Target, a bacterial DUF5615 domain-containing protein: MKLLLDECIDRKLTKEFVGYEIKTVPQMGWAGTKNGKLLALVEQEFDVFITVDRNLSFQQNLSQFNIAVVVLQASSNRLIDLKPLVPKILDILSTLVKGQAVVVSLE

Starting nanobody, numbered sequentially along the chain: QLQLVESGGGLVQAGGSMRLSCAASGSFIDANAGWHRQAPGKQRELVAAIGGDKKQYDDSVKGRFTISRDNTKNTVYLQMNSLKVEDTAVYYCARLVQRRGVSLYWGQGTQVTVSS

Predicted structure:
């Protein structure tokens, strides 16, 4: 299972995914690529795309992409506010379905 | 509290069929549901998952197993056909609920034994 972290998320969050293969959009050379084109690149090499873009499912028909999307929802997009979400992400990875988005929040 | 009740397991001959059911108490509609299995001495592994109209299967069960759900009964099913001895495991229902954050709920497990 390969995970990709969106460029708008602090790359230090990758340290919380111990034992997982995780990369970032900039590490792949895809920084600045817009949503539809990005998802087409991501589905070729990754299983899960992790983002803070809450509008992605409204802007894109995710059912046409072979990628599971996790949307992080916290009080802010700062590292300290996103870190507590990672245990919840790890718990649900095995039950994600490609072509769908799941919102992960604390509340 | 969401409670999951699995049923339908037991002993079946190789080549046979079996249907597992996972009923949830309450009236919540889950975002995703799945079936996992754990064979003796192995880690729990995904068998099948369903979310919306999308389904996903482990390669070892593709073409033999079908996941489905009936939202009017709040129940998730796993139809298992052409069963093999290597399908012998405890099968666990998993339900992903996005009410007050995200929570993954597990059933107690049901034994499936496939004899040769």
């Amino acid at each position: 299972m390969k995970l990709l972290l969106d460029e708008c998320i602090d790359r230090k969050l990758t340290k919380e995914f111990v034992g997982y293969e995780i990369k970032t959009v900039p590490q792949m050379g895809w920084a600045g690529t817009k949503n539809g084109k990005l998802l087409a690149l991501v589905e070729q090499e990754f299983d899960v795309f992790i983002t803070v873009d809450r509008n992605l499912s409204f802007q894109q028909n995710l059912s046409q992409f072979n990628i599971a999307v996790v949307v992080l929802q916290a009080s802010s997009n700062r590292l300290i506010d996103l870190k507590p979400l990672v245990p919840k992400i790890l718990d649900i990875l095995s039950t994600l379905v490609k072509g769908q988005a799941v919102v992960v929040s604390l509340e | 509290q969401l409670q999951l009740v699995e049923s339908g397991g037991g002993l079946v001959q190789a080549g046979g069929s079996m249907r597992l059911s996972c009923a949830a108490s309450g009236s919540f509609i889950d975002a995703n549901a799945g079936w996992h299995r754990q064979a003796p001495g192995k880690q729990r592994e995904l068998v099948a998952a369903i979310g919306g109209d999308k389904k996903q299967y482990d390669d070892s069960v593709k073409g033999r197993f079908t996941i489905s759900r009936d939202n009017t009964k709040n129940t998730v099913y796993l139809q298992m056909n052409s069963l093999k001895v290597e399908d012998t495991a405890v099968y666990y229902c998993a339900r992903l609920v996005q009410r007050r954050g995200v929570s993954l709920y597990w059933g107690q497990g049901t034994q499936v034994t496939v004899s040769s």

All structures were computed models of the target–binder complex, and all binding outcomes were predicted from them rather than measured.

## Round 1: A49H+Q56I

In the binder's CDR2, A49 grazed target T95, L96 and V97, while Q56 hydrogen-bonded to the target K98 backbone. With A49H+Q56I, predicted affinity was far lower than for the starting design, the initial baseline. No reliable binding arrangement emerged, and the effects of the two changes could not be separated.

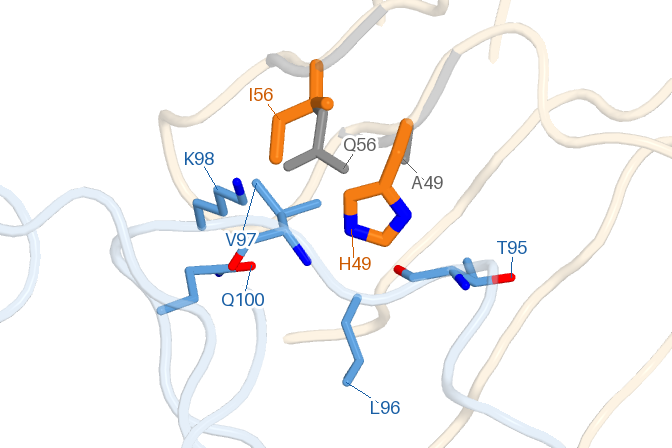
A49H+Q56I overlaid on the earlier pose near target T95–K98 and Q100, with old side chains gray, new ones orange and target residues blue. These views use one predicted model apiece and draw its polar contacts as dashes; only those that persist from model to model count as bonds in the text.

## Round 2: Q56F

Q56F replaced the binder amide bonded to the target K98 backbone with an aromatic ring. The calculation strongly disfavored it. The complex was uncertain, but a phenyl ring cannot replace that hydrogen bond, suggesting a need for a polar group.

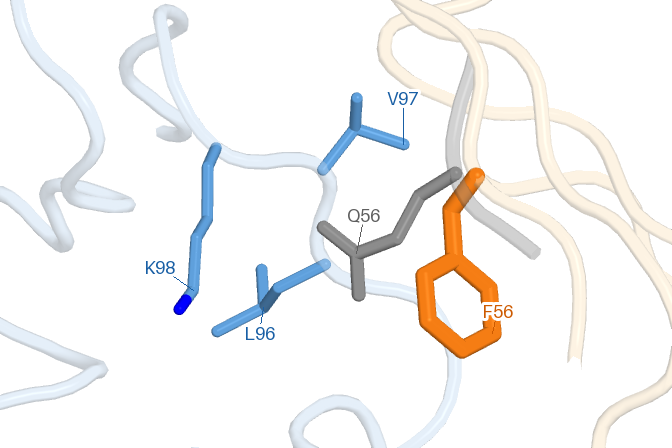
Q56F beside target L96, V97 and K98.

## Round 3: A31H+V102W

Binder A31, in CDR1, lightly touched target Q100. Binder V102, in CDR3, lay against target K88, I92 and V104, its backbone hydrogen-bonding to K88. A31H+V102W was a far poorer predicted binder. It could not be placed reliably, and either larger side chain may have crowded the interface.

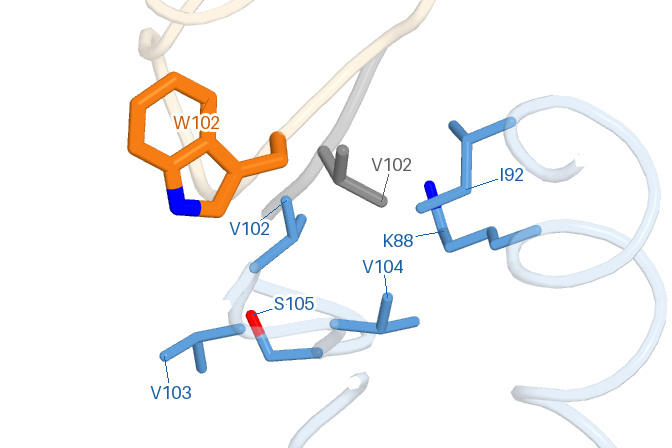
V102W with target K88, I92 and V102–S105.

## Round 4: A49W

A49W put an indole in place of the binder methyl group bordering target T95–V97. Predicted binding was greatly reduced. The model gave no dependable contacts, but this site probably had too little room for a large ring.

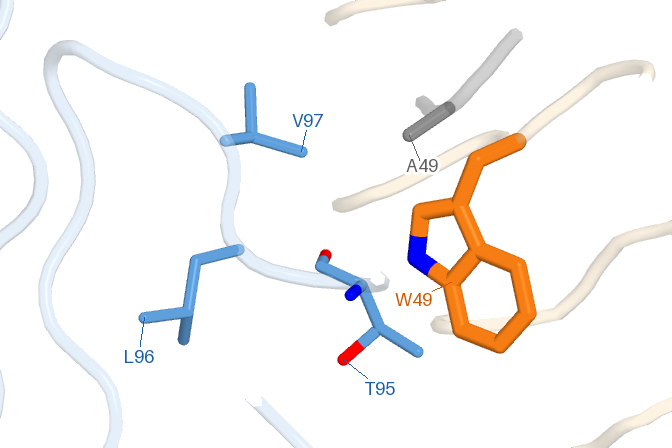
A49W beside target T95, L96 and V97.

## Round 5: G101S

G101S added a hydroxyl side chain in CDR3, where glycine had only skimmed target S105–E107. Predicted affinity was higher, and the variant became the baseline. The serine hydrogen-bonded to target K88 and the S105 backbone and rested against S105 and E107. Binder V102 lost target K88 and V104 but gained target V102, while binder N32 and L96 added packing. A small polar group apparently anchored the loop better.

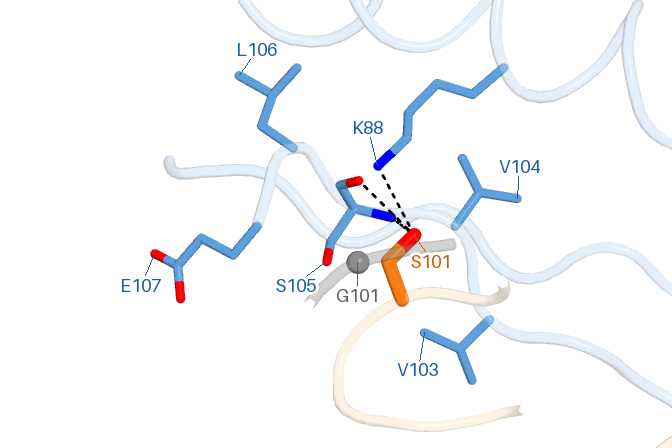
G101S with target K88 and V103–E107.

## Round 6: Q56F

Q56F was applied to the G101S baseline, where the glutamine contacted target V97 and bonded to the K98 backbone. Predicted binding was reduced. The phenylalanine kept no consistent target contact, again suggesting that a hydrogen bond had been lost without compensation.

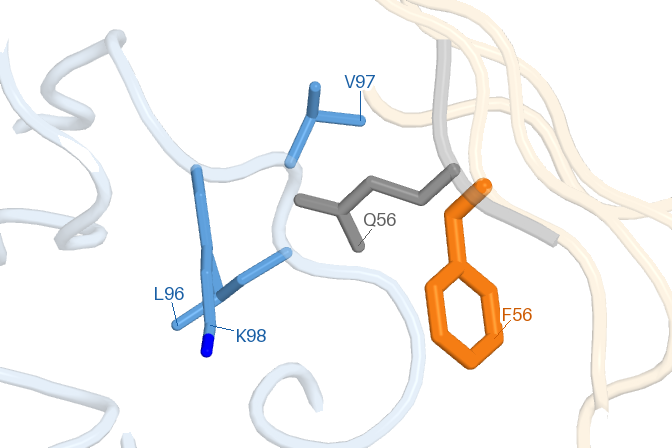
Q56F near target L96–K98.

## Round 7: L96W+Q98I

In CDR3, binder L96 sat against the target's helical I92 and T95, and binder Q98 contacted target V103 and hydrogen-bonded to its backbone. L96W+Q98I was heavily disfavored by the calculation. Its placement was unresolved; excess bulk at 96, loss of the amide at 98, or both could have been responsible.

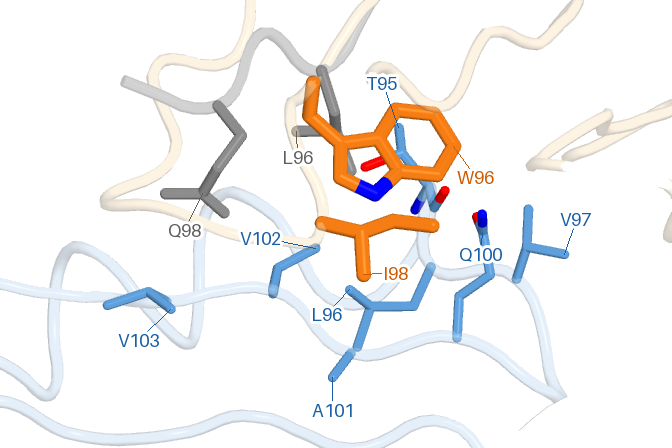
L96W+Q98I overlaid on the earlier pose near target T95–V97 and Q100–V103.

## Round 8: S101T

S101T added a methyl group to the binder serine that engaged target K88, S105 and E107. Predicted binding was essentially unchanged, and serine was retained. Threonine lacked the K88 hydrogen bond but preserved the S105 backbone bond and the packing, so the K88 bond appeared dispensable.

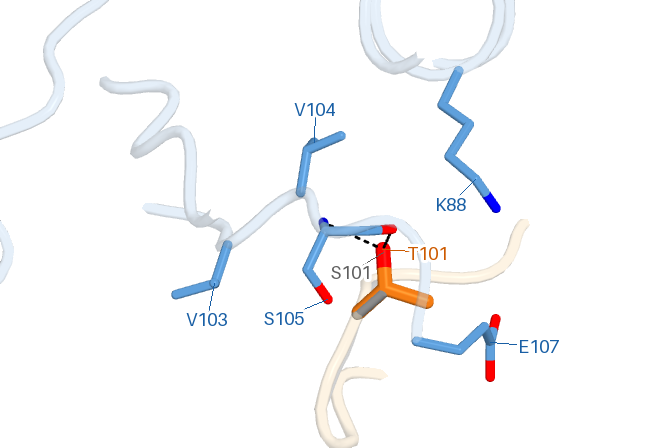
S101T with target K88, V103–S105 and E107.

## Round 9: Q98Y

Q98Y replaced the binder glutamine that lay along target V103 and bonded to its backbone. Predicted affinity was lower. Tyrosine still bonded to that backbone but leaned on target V102 instead of V103, suggesting that the slender, flexible glutamine fitted better than a ring.

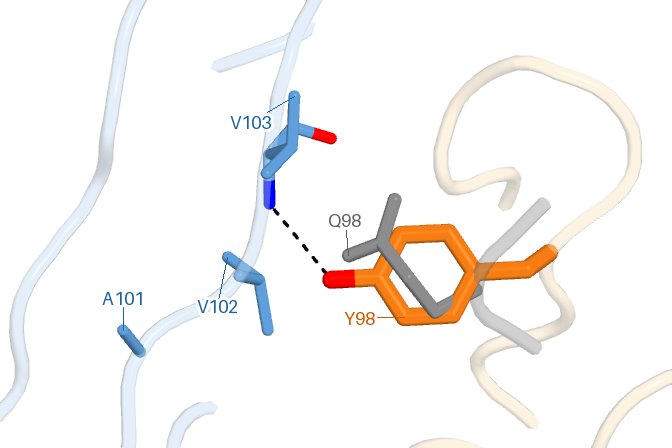
Q98Y beside target A101, V102 and V103.

## Round 10: Q56K

Q56K introduced a positive charge where the binder glutamine met target V97 and the K98 backbone. The calculation favored this change, and it joined G101S in the baseline. Lysine hydrogen-bonded to the backbones of target S94 and L96. Binder L46 gained contact with S94, while binder K54 lost its packing against target S63. The long amine-tipped side chain probably suited the carbonyl oxygens exposed at the end of the target helix.

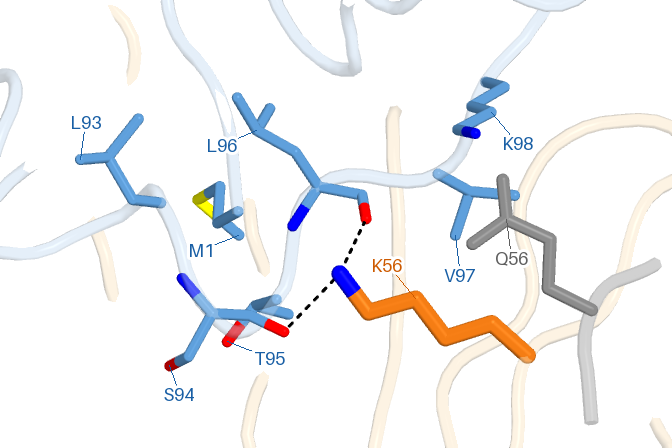
Q56K with target M1 and L93–K98.

## Round 11: G51L+R100I

Binder G51 brushed target V97 and Q100, and binder R100 formed a salt bridge with target E107. Predicted affinity for G51L+R100I was much lower. No trustworthy complex was obtained. Crowding at 51 and loss of the charge pair were both plausible causes, but neither was isolated.

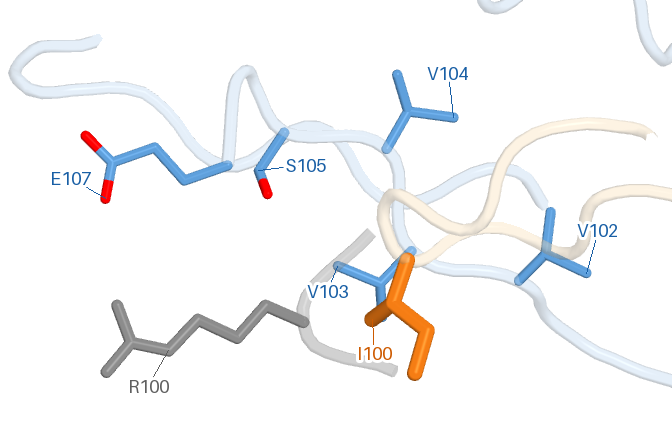
R100I overlaid on the earlier pose near target V102–S105 and E107.

## Round 12: N32D

N32D converted the CDR1 amide that bonded to the target T95 backbone and touched V97 into a carboxylate. The result was a much poorer predicted binder. Its position was uncertain, but a negative charge would likely be unwelcome beside a backbone carbonyl and a nonpolar valine.

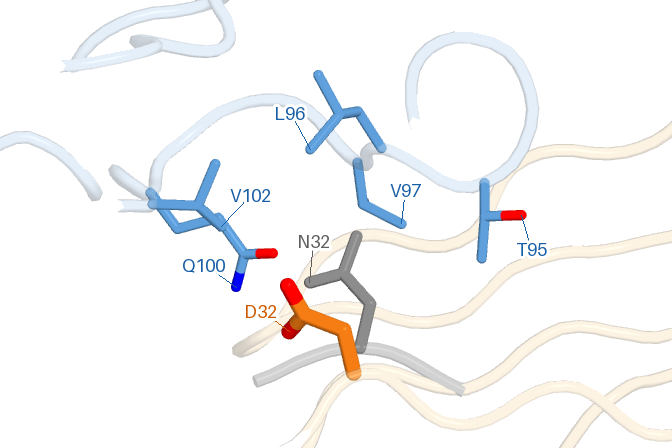
N32D overlaid on the earlier pose near target T95–V97, Q100 and V102.

## Round 13: N32M+L104I

N32M+L104I altered the same asparagine, at target T95 and V97, and a binder leucine in marginal contact with target D91, I92 and T95. Predicted binding was improved, and both changes entered the baseline. Methionine spread across target L96, V97 and Q100, and the binder G51 backbone gained a hydrogen bond to Q100. Binder I104 remained peripheral. The contacts pointed to better packing at 32, although neither change was tested alone.

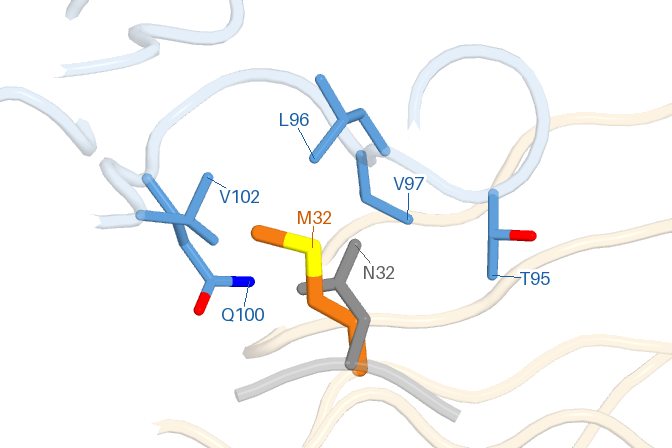
N32M with target T95–V97, Q100 and V102.

## Round 14: L96G

L96G removed the binder side chain covering target I92 and T95. Predicted affinity fell sharply. The model settled on no clear arrangement, plausibly because hydrophobic contact was lost and glycine loosened the base of CDR3.

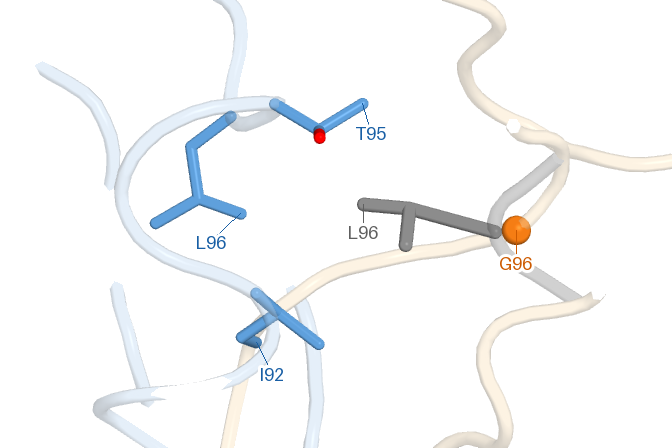
L96G overlaid on the earlier pose near target I92, T95 and L96.

## Round 15: A33S+K54R

Binder A33 scarcely reached target T95, whereas binder K54 bonded to the target S63 and F65 backbones and contacted G99. A33S+K54R left predicted affinity about the same and was not carried forward. The serine stayed marginal. Arginine kept the backbone bonds, added a bond to target N66 and lay against K98 instead of G99. The extra bond brought no evident gain, suggesting that either basic residue could serve.

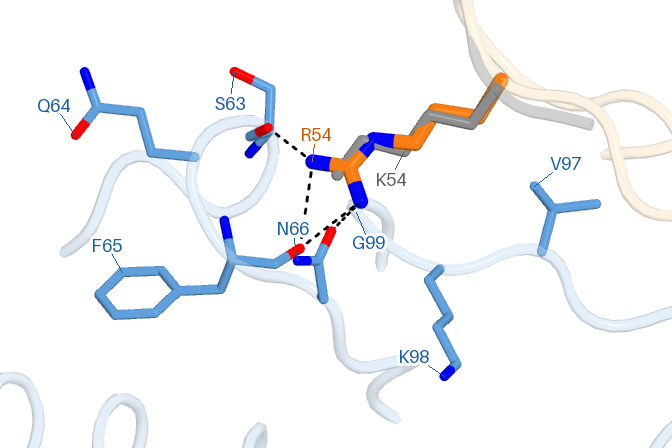
K54R with target S63–N66 and V97–G99.

## Round 16: M32S+A49L

Binder M32 covered target L96, V97 and Q100, and binder A49 now rested on target T95. M32S+A49L was disfavored by the calculation. Serine bonded to the T95 backbone and touched V97, and leucine contacted both residues. Despite some added packing elsewhere, binder L46, G51 and K54 lost interactions with target S94, Q100 and F65, respectively. Reduced coverage at 32 or added bulk at 49 may have shifted the interface.

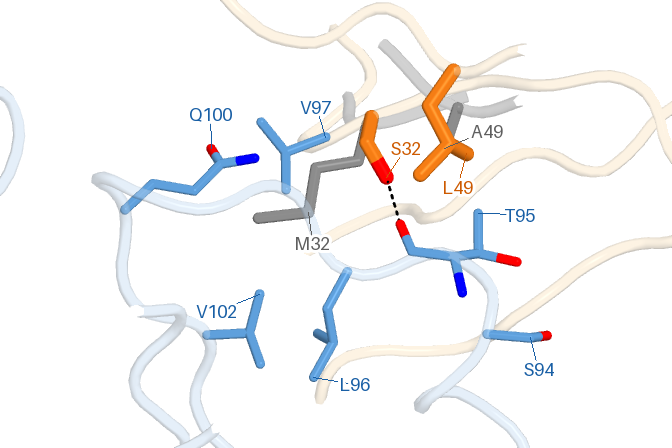
M32S+A49L with target S94–V97, Q100 and V102.

## Round 17: G51F+S101Q

The binder G51 backbone bonded to target Q100, while binder S101 contacted target V104 and S105 and bonded to the S105 backbone. G51F+S101Q greatly reduced predicted binding. Phenylalanine met target V97 and Q100 without the Q100 bond, and binder A49 lost target T95. Glutamine bonded to the target S105 and E107 backbones. With interactions both gained and lost, the contacts did not explain so large a drop.

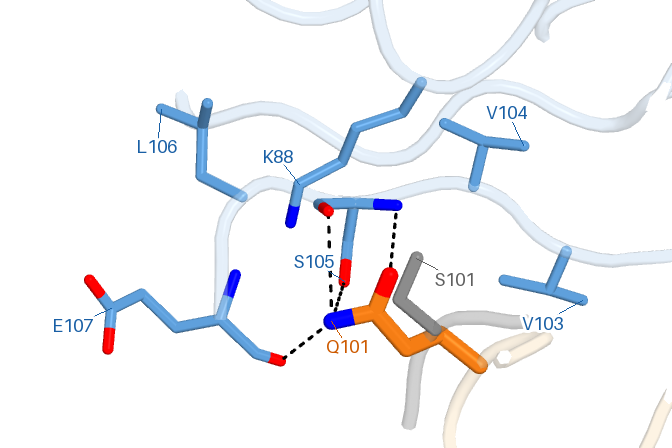
S101Q with target K88 and V103–E107.

## Round 18: V102W

V102W enlarged the binder valine that nestled against target I92 and V102 and shared a main-chain hydrogen bond with target V103. This variant was a far poorer predicted binder. Tryptophan retained only packing against V103, and binder G51, K54 and Q98 lost hydrogen bonds to target Q100, F65 and V103, respectively. The ring probably did not fit and displaced CDR3 from the target strand.

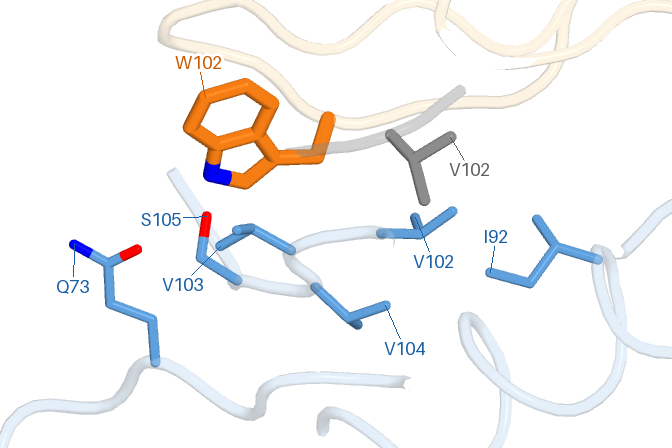
V102W with target Q73, I92 and V102–S105.

## Round 19: Q98V

Q98V put a short, branched side chain in place of the binder glutamine bonded to the target V103 backbone. Predicted affinity was far lower. Valine only grazed target V102, and a new bond from binder S101 to the V103 backbone evidently did not compensate. Both reach and polarity seemed to matter here.

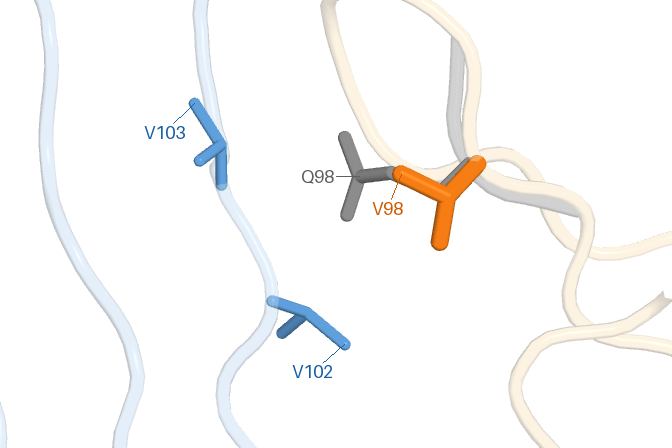
Q98V beside target V102 and V103.

## Final design and target preferences

The best design carried N32M+Q56K+G101S+L104I. Its predicted affinity was far higher than that of the starting nanobody, and its interface was modelled with confidence.

Final sequence: QLQLVESGGGLVQAGGSMRLSCAASGSFIDAMAGWHRQAPGKQRELVAAIGGDKKKYDDSVKGRFTISRDNTKNTVYLQMNSLKVEDTAVYYCARLVQRRSVSIYWGQGTQVTVSS

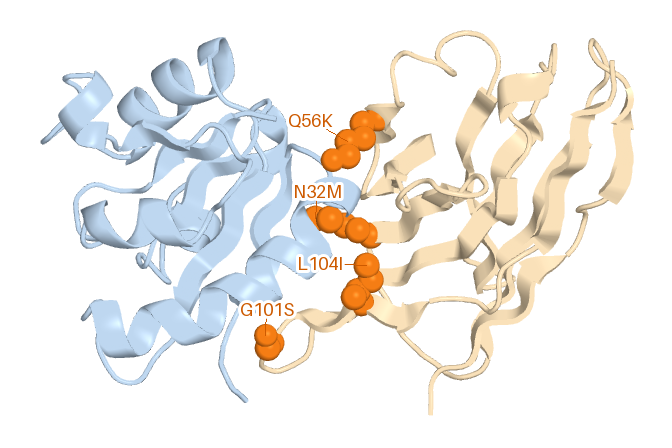
The whole final complex, with the target pale blue, the binder pale orange and side chains that differ from the start as orange spheres.

The predictions favored a binder that combined hydrogen bonds to the target backbone with well-fitted nonpolar packing. The backbone bonds came from lysine at binder position 56 (target S94 and L96), lysine or arginine at 54 (target S63 and F65), glutamine at 98 (target V103), and serine or threonine at 101 (target S105). Binder L96 and V102 supplied medium-sized aliphatic groups around target I92. Binder M32, favored together with I104, covered target L96, V97 and Q100, while binder R100 lay against target E107.

The calculations disfavored a negative charge at binder position 32, tryptophan at 49 or 102, phenylalanine at 56, glycine at 96, and valine or tyrosine at 98. Paired changes suggested, less firmly, keeping 49 and 51 small, avoiding extra bulk at 96 and 101, and retaining arginine at 100.